The starting design is a nanobody against a TonB C-terminal domain-containing protein from Weeksellaceae. Its CDR3 lies along a target strand, pairing backbone to backbone, and reaches with hydrophobic side chains toward a neighbouring helix. Every complex described here is a model, and every binding outcome is predicted from those models, not measured.

Target: MKKIYPLLFVFLGLFVSAQETPVKTDSIYTMVEENAEFPGGIIEFRKAITNGFDASKIRGSGSLSCEATFVIDREGKISDIQYTGNASLGKEIVRTLSTIKTRWRPAKINGEPVKFMFRFPITMNFQ

Starting nanobody: EVQLLESGGGLVQPGGSLRLSCAASGRDFSLDFTAWFRQAPGKERELVSEIGYDDPPKYADSVKGRFTISRDNSKNTLYLQMNSLKPEDTAVYYCNAFDLEDDTFNIYWGQGTLVTVSS

The two are predicted to dock like this:
């Protein structure tokens, strides 16, 4: 018992020292140690999207695709919502994402919150 | 590779009933959000009814009390029971569905089924 307690304090001190590699708080990362996560996970994020998305606004035929990107900041807020690909689909996904006010759990490197670029591909198929 | 196939449309007299079905193909497919839309000649496509995860069904004001949306997840099938049909319900009815697979948000439309309400 006594040996374990002194080793735990020394280990905590060494652990803290070993993990003090600075992160750049201004940088937007695409690779992290802990991923950003929507509260309740991907299923709850999907529900938030489907509840806000108006599929009737999309004009086109066949198969449409786009990819949305957005920044999840160190406080879990989303910003800088952009798209590439089909404009009709992209404009609607951007609108939908901007209505979701739920804070994400931020991505982390060495236990520190970082800005993270999230990529979200979308397809719409007409039959 | 989800495909949606609507059926059950046809010609019916005012005051009649029809039941529309939308079968989703895909062995492990799970519908997250499903809806019925309609498009009358010369009009824009409009939402008729929708049903999501835990939310109660929603209806357009023009069909409340007459139409009932339901789904049978064991058959991957969406239904629209249409009662007290009126000429203004004449339209092509479309099934719409959403899912998430392989981190891609997928949105599907069927080809539609024609409903004609005429005396």
């Amino acid at each position: 018992m006594k040996k374990i307690y002194p080793l735990l304090f020394v280990f905590l001190g060494l652990f803290v020292s070993a993990q003090e590699t600075p992160v750049k708080t201004d940088s937007i990362y695409t690779m992290v140690e802990e991923n950003a996560e929507f509260p309740g996970g991907i299923i709850e994020f999907r529900k938030a999207i489907t509840n806000g998305f108006d599929a009737s606004k999309i004009r086109g035929s066949g198969s449409l695709s786009c990819e949305a990107t957005f920044v999840i900041d160190r406080e879990g807020k989303i910003s800088d919502i952009q798209y590439t690909g089909n404009a009709s689909l992209g404009k609607e996904i951007v609108r939908t994402l901007s209505t979701i006010k739920t804070r994400w759990r931020p991505a982390k490197i060495n236990g520190e919150p970082v800005k993270f670029m999230f990529r979200f591909p979308i397809t719409m198929n007409f039959q | 590779e989800v495909q949606l196939l609507e059926s059950g449309g046809g010609l019916v007299q005012p005051g009649g009933s029809l039941r529309l079905s939308c079968a989703a193909s895909g062995r492990d497919f799970s519908l997250d959000f499903t809806a019925w839309f309609r498009q009358a000649p010369g009009k824009e496509r409009e939402l008729v009814s929708e049903i999501g995860y835990d939310d109660p069904p929603k209806y357009a004001d023009s069909v409340k009390g007459r139409f009932t949306i339901s789904r049978d997840n064991s058959k991957n099938t969406l239904y629209l029971q249409m009662n007290s049909l009126k000429p203004e319900d004449t339209a092509v009815y479309y099934c719409n569905a959403f899912d998430l697979e392989d981190d891609t948000f997928n949105i599907y439309w069927g080809q539609g089924t024609l409903v004609t309400v005429s005396s």

Numbering is sequential along each chain, not an antibody scheme. Binder F105, I107 and framework residue W109 make the backbone hydrogen bonds along target P121 to Q127, while binder F33, Y53, F98 and L100 meet the helix around target R46 to T50. Each mutant is compared with the reference, the best design so far, initially this one.

The first mutation is I107L. In CDR3, I107 touches target F53 and M124, and its backbone pairs with target T123 and N125. The result is a large predicted loss. The mutant cannot be placed reliably, so contacts offer no explanation, though isoleucine's beta-branched shape may help hold the strand extended.

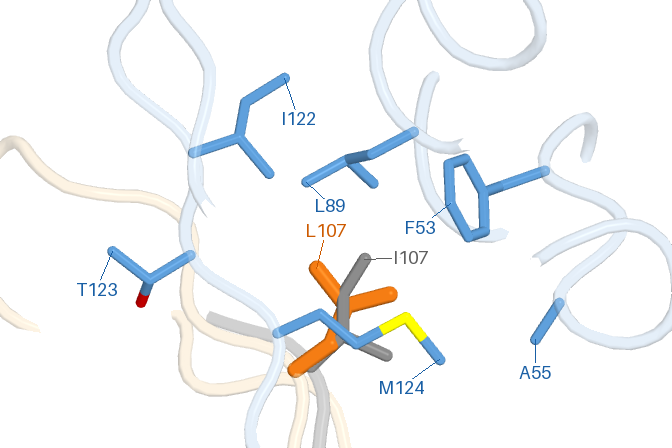
I107L near target F53 and M124, with the old side chain gray, the new one orange and target residues blue. Only one of the repeated predictions is pictured each time, with dashes for its possible hydrogen bonds; the text counts only contacts that most of the models share.

D103N removes the charge from a CDR3 residue that only grazes target P121. This mutant is predicted to bind worse. The asparagine is just as peripheral, but binder L100 and W109 lose backbone hydrogen bonds to target R46 and Q127, respectively. The local contacts do not show why.

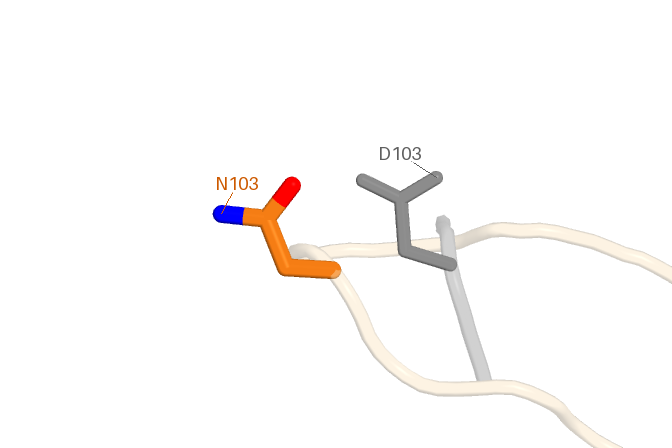
D103N, with no target residue close enough to draw.

D103N+T104A also trims T104, which rests against target P121 and I122. Predicted binding is about unchanged. Binder A104 keeps only the P121 contact, and N103 remains marginal. Alanine apparently offsets the cost of D103N, which suggests that threonine is not essential here.

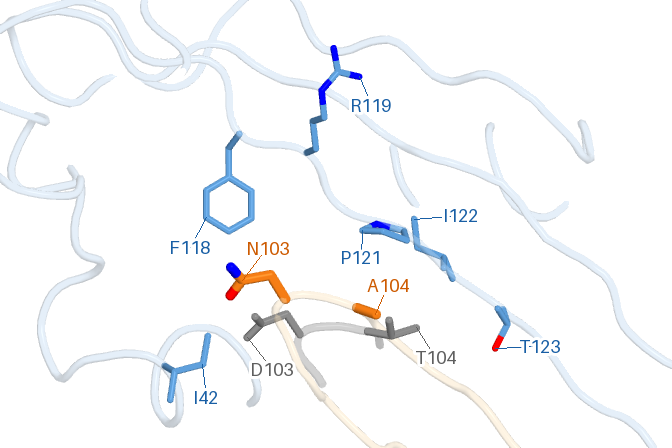
D103N+T104A beside target P121, I122 and T123.

F105K+N106D puts two charges into CDR3. F105 nestles among target R46, I49, T50, F120 and I122, while N106 hydrogen-bonds to target T123. The mutant is a far poorer predicted binder, with no dependable placement. Burying lysine in a largely hydrophobic site is a likely cause, but the two mutations cannot be separated.

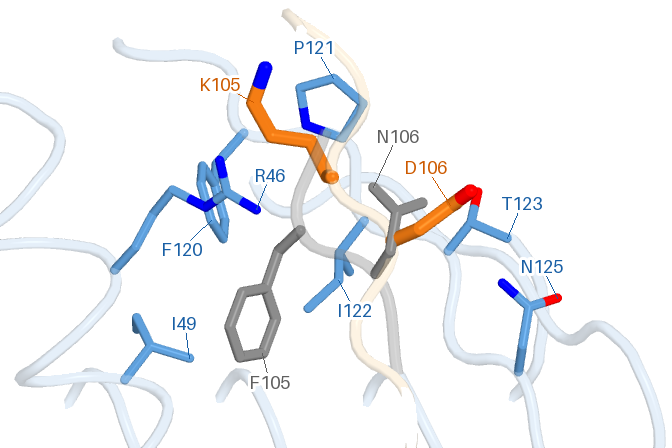
F105K+N106D among target I49, F120, I122 and T123.

N106F replaces that same hydrogen-bonding partner of target T123 with an aromatic ring. A predicted loss follows. The ring touches T123 but cannot hydrogen-bond to it, and binder T104 loses contact with target I122. A polar partner seems to suit the T123 hydroxyl better.

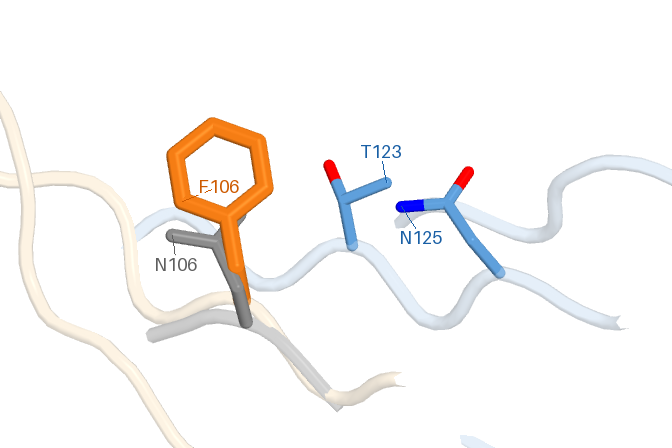
N106F beside target T123 and N125.

L100V shortens a CDR3 residue that leans on target R46 and hydrogen-bonds to it through the binder backbone. The mutant is predicted to bind worse. Valine still touches R46, but the bond is gone, as is binder F105's contact with target T50. Valine may be too short to seat the loop well.

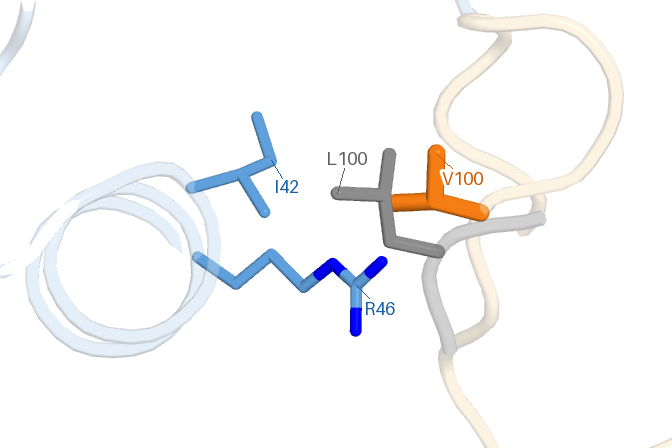
L100V near target I42 and R46.

F105R+Y108A changes both the ring lodged between the target's helix and strand and the tyrosine lying against target N125. The predicted loss is large, and no trustworthy binding arrangement emerges. A charge at binder position 105 is again suspect, although Y108A may contribute.

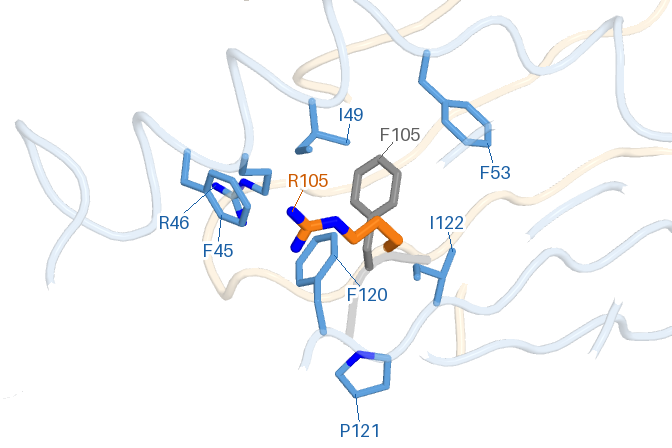
F105R laid onto the earlier design's pose, among target I49, F53, F120 and I122.

F98K+D103N combines the peripheral asparagine with a change to CDR3's F98, which contacts target T50 and F53. This mutant is a better predicted binder and becomes the reference. K98 still touches T50 and now hydrogen-bonds to the backbone of both target residues. Binder L100 also gains target F45 and F120, and binder F105 reaches target F53. Since D103N alone was unfavorable, the lysine probably drives the gain, its amine donating to carbonyls at the end of the helix.

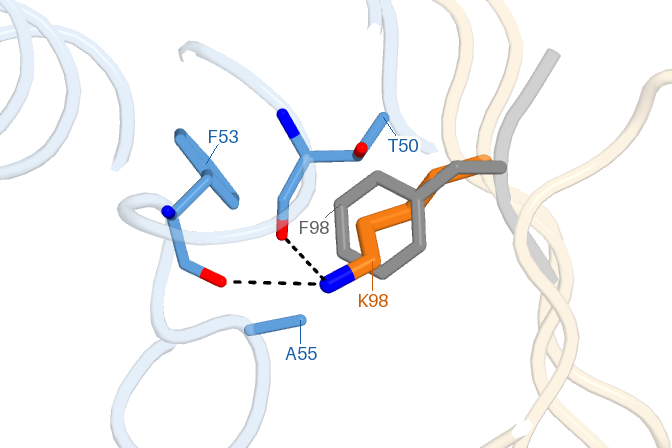
F98K beside target T50, F53 and A55.

Y53T shrinks a CDR2 tyrosine that, in the new reference, touches target I43. The mutant is predicted to bind far worse. Threonine scarcely reaches target K47, the nanobody shifts, and binder L100 loses its hydrogen bond to target R46. Binder K58 gains bonds to target N51, evidently too little compensation. The large ring may brace the nanobody's orientation.

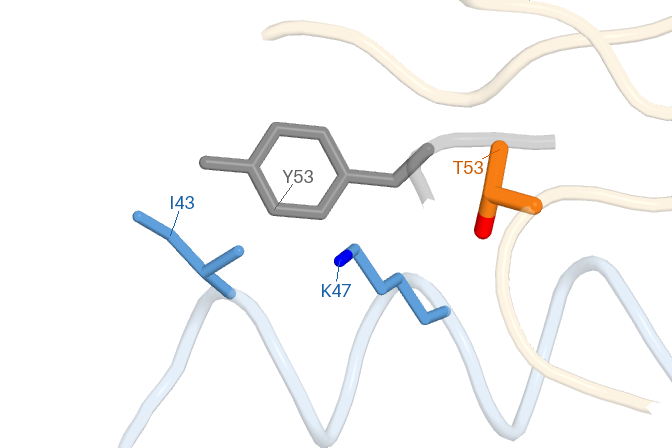
Y53T near target I43 and K47.

L100W+F105L enlarges one hydrophobic residue and shrinks another. L100 contacts target I42, F45, R46 and F120, while F105 fills the adjoining site. The pair gives a predicted loss. In a shifted pose, W100 spreads over target R46, I49, F120 and I122, whereas L105 rests only on target F53, and its backbone pairing slides from target P121 and T123 to T123 and N125. Tryptophan may be taking over the vacated space, but neither mutation can be blamed alone.

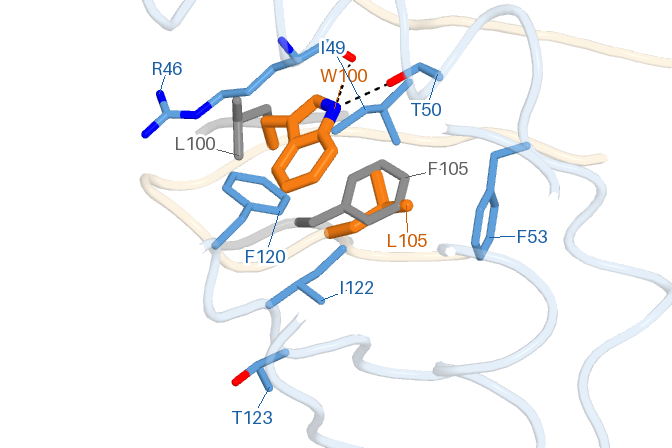
L100W+F105L, with the old binder laid onto the new pose, near target R46, F53, F120 and I122.

T104H alters a CDR3 residue that now contacts just target P121. It yields a predicted gain and is carried forward. Histidine keeps that contact and hydrogen-bonds to target T123, while binder N106 gives up its own bond there. The ring plausibly helps by covering the proline and serving as a polar partner at once.

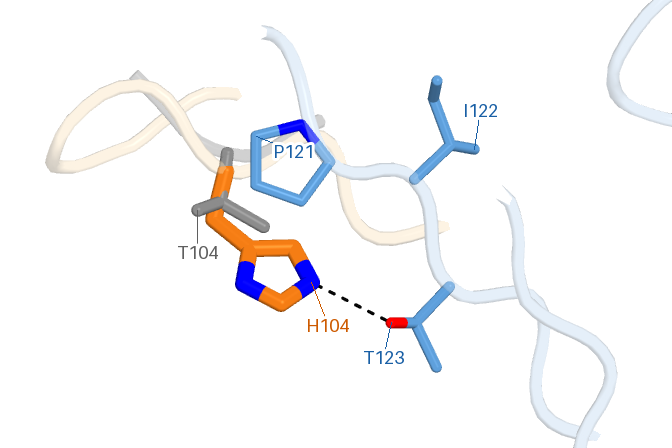
T104H alongside target P121, I122 and T123.

L100F places a ring where leucine meets target F45, R46, I49 and F120. The mutant is predicted to bind better and becomes the reference. F100 keeps all these contacts except F45, and its neighbours gain new ones. The backbone of binder D102 hydrogen-bonds to target R46, and binder N103 bonds to the backbone of target R119 and touches target F120. The benefit may therefore come from settling the surrounding loop.

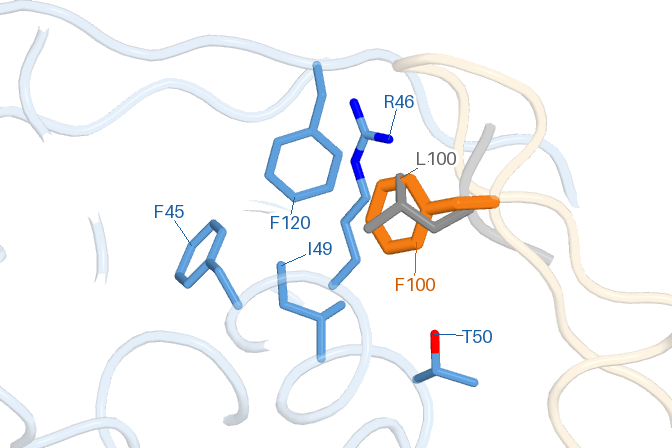
L100F among target R46, I49 and F120.

F33V reduces a CDR1 side chain lying against target T50 and N51. The result is a better predicted binder, which takes over as the reference. Valine retains T50, binder Y53 picks up N51, and binder F105 gains target I93. Less bulk here probably lets the other side chains fit more closely.

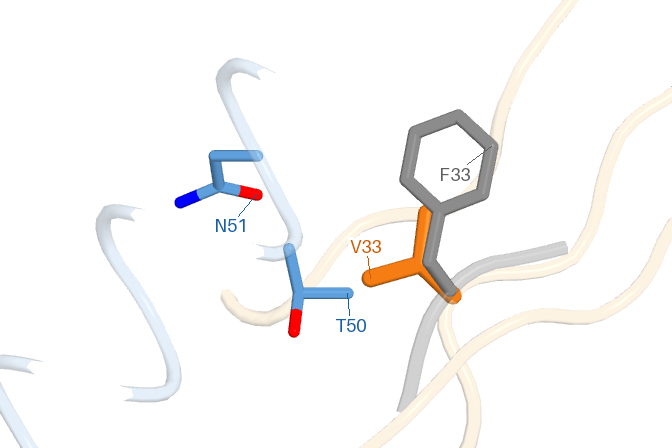
F33V beside target T50 and N51.

Y108S removes the CDR3 ring that rests on target N125. Predicted binding stays about level, so the reference keeps its tyrosine. Serine hardly reaches N125, which instead forms a hydrogen bond with binder E1. The ring seems dispensable, adding to the suspicion that arginine was the main problem in F105R+Y108A.

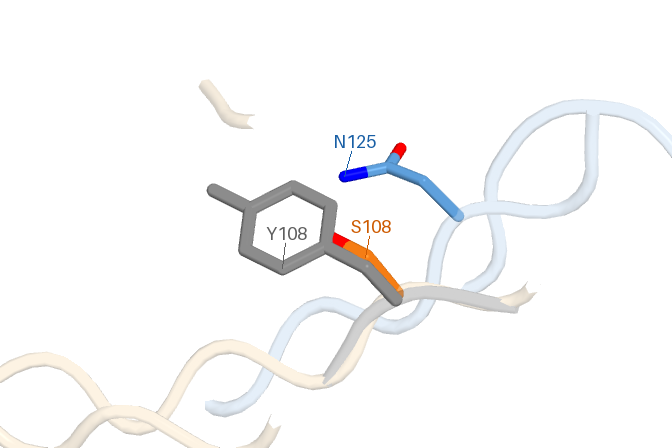
Y108S next to target N125.

F105N puts a small polar residue in place of the ring enclosed by target I49, T50, F53, I93, F120 and I122. This brings a large predicted loss. Asparagine still touches F120 and I122 and hydrogen-bonds to the target strand, but loses the rest of the pocket. Bonding to the strand apparently cannot replace a hydrophobic bridge to the helices.

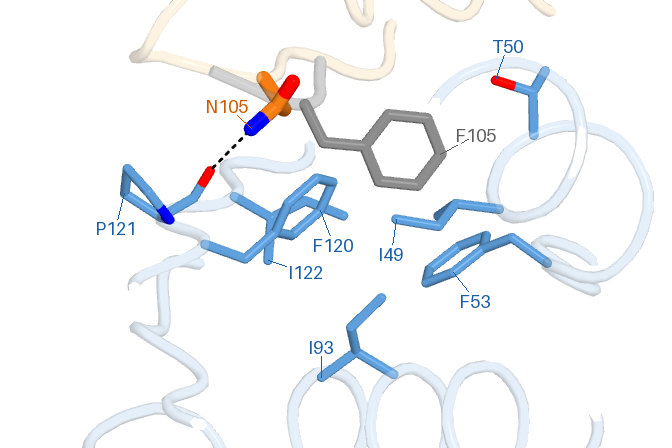
F105N among target I49, F53, I93, F120 and I122.

The best design overall carries F33V+F98K+L100F+D103N+T104H. It is predicted to bind far better than the start, with a confidently modelled interface.

Final nanobody: EVQLLESGGGLVQPGGSLRLSCAASGRDFSLDVTAWFRQAPGKERELVSEIGYDDPPKYADSVKGRFTISRDNSKNTLYLQMNSLKPEDTAVYYCNAKDFEDNHFNIYWGQGTLVTVSS

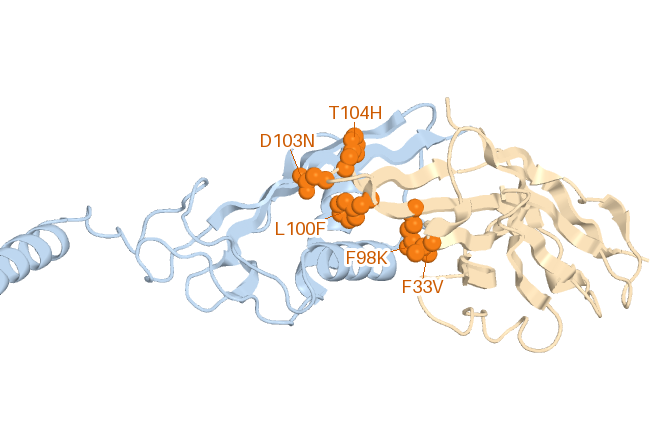
The final complex, with the target pale blue, the binder pale orange and side chains that differ from the start as orange spheres.

For this target, the predictions favor a binder whose backbone pairs along target P121 to Q127, anchored by phenylalanine at binder position 105 and isoleucine at 107, with the untested W109 continuing the strand. Around that core, they favor lysine at 98 to reach the target backbone near the helix end, phenylalanine at 100 against target I49 and F120, and histidine at 104 beside target T123. The binder does best with a large ring at 53 and a compact side chain at 33. Position 108 tolerates serine, and asparagine at 103 is accepted only alongside other mutations. The predictions argue against charged or small polar residues at 105, leucine at 107, phenylalanine at 106, and shortening the side chains at 53 or 100.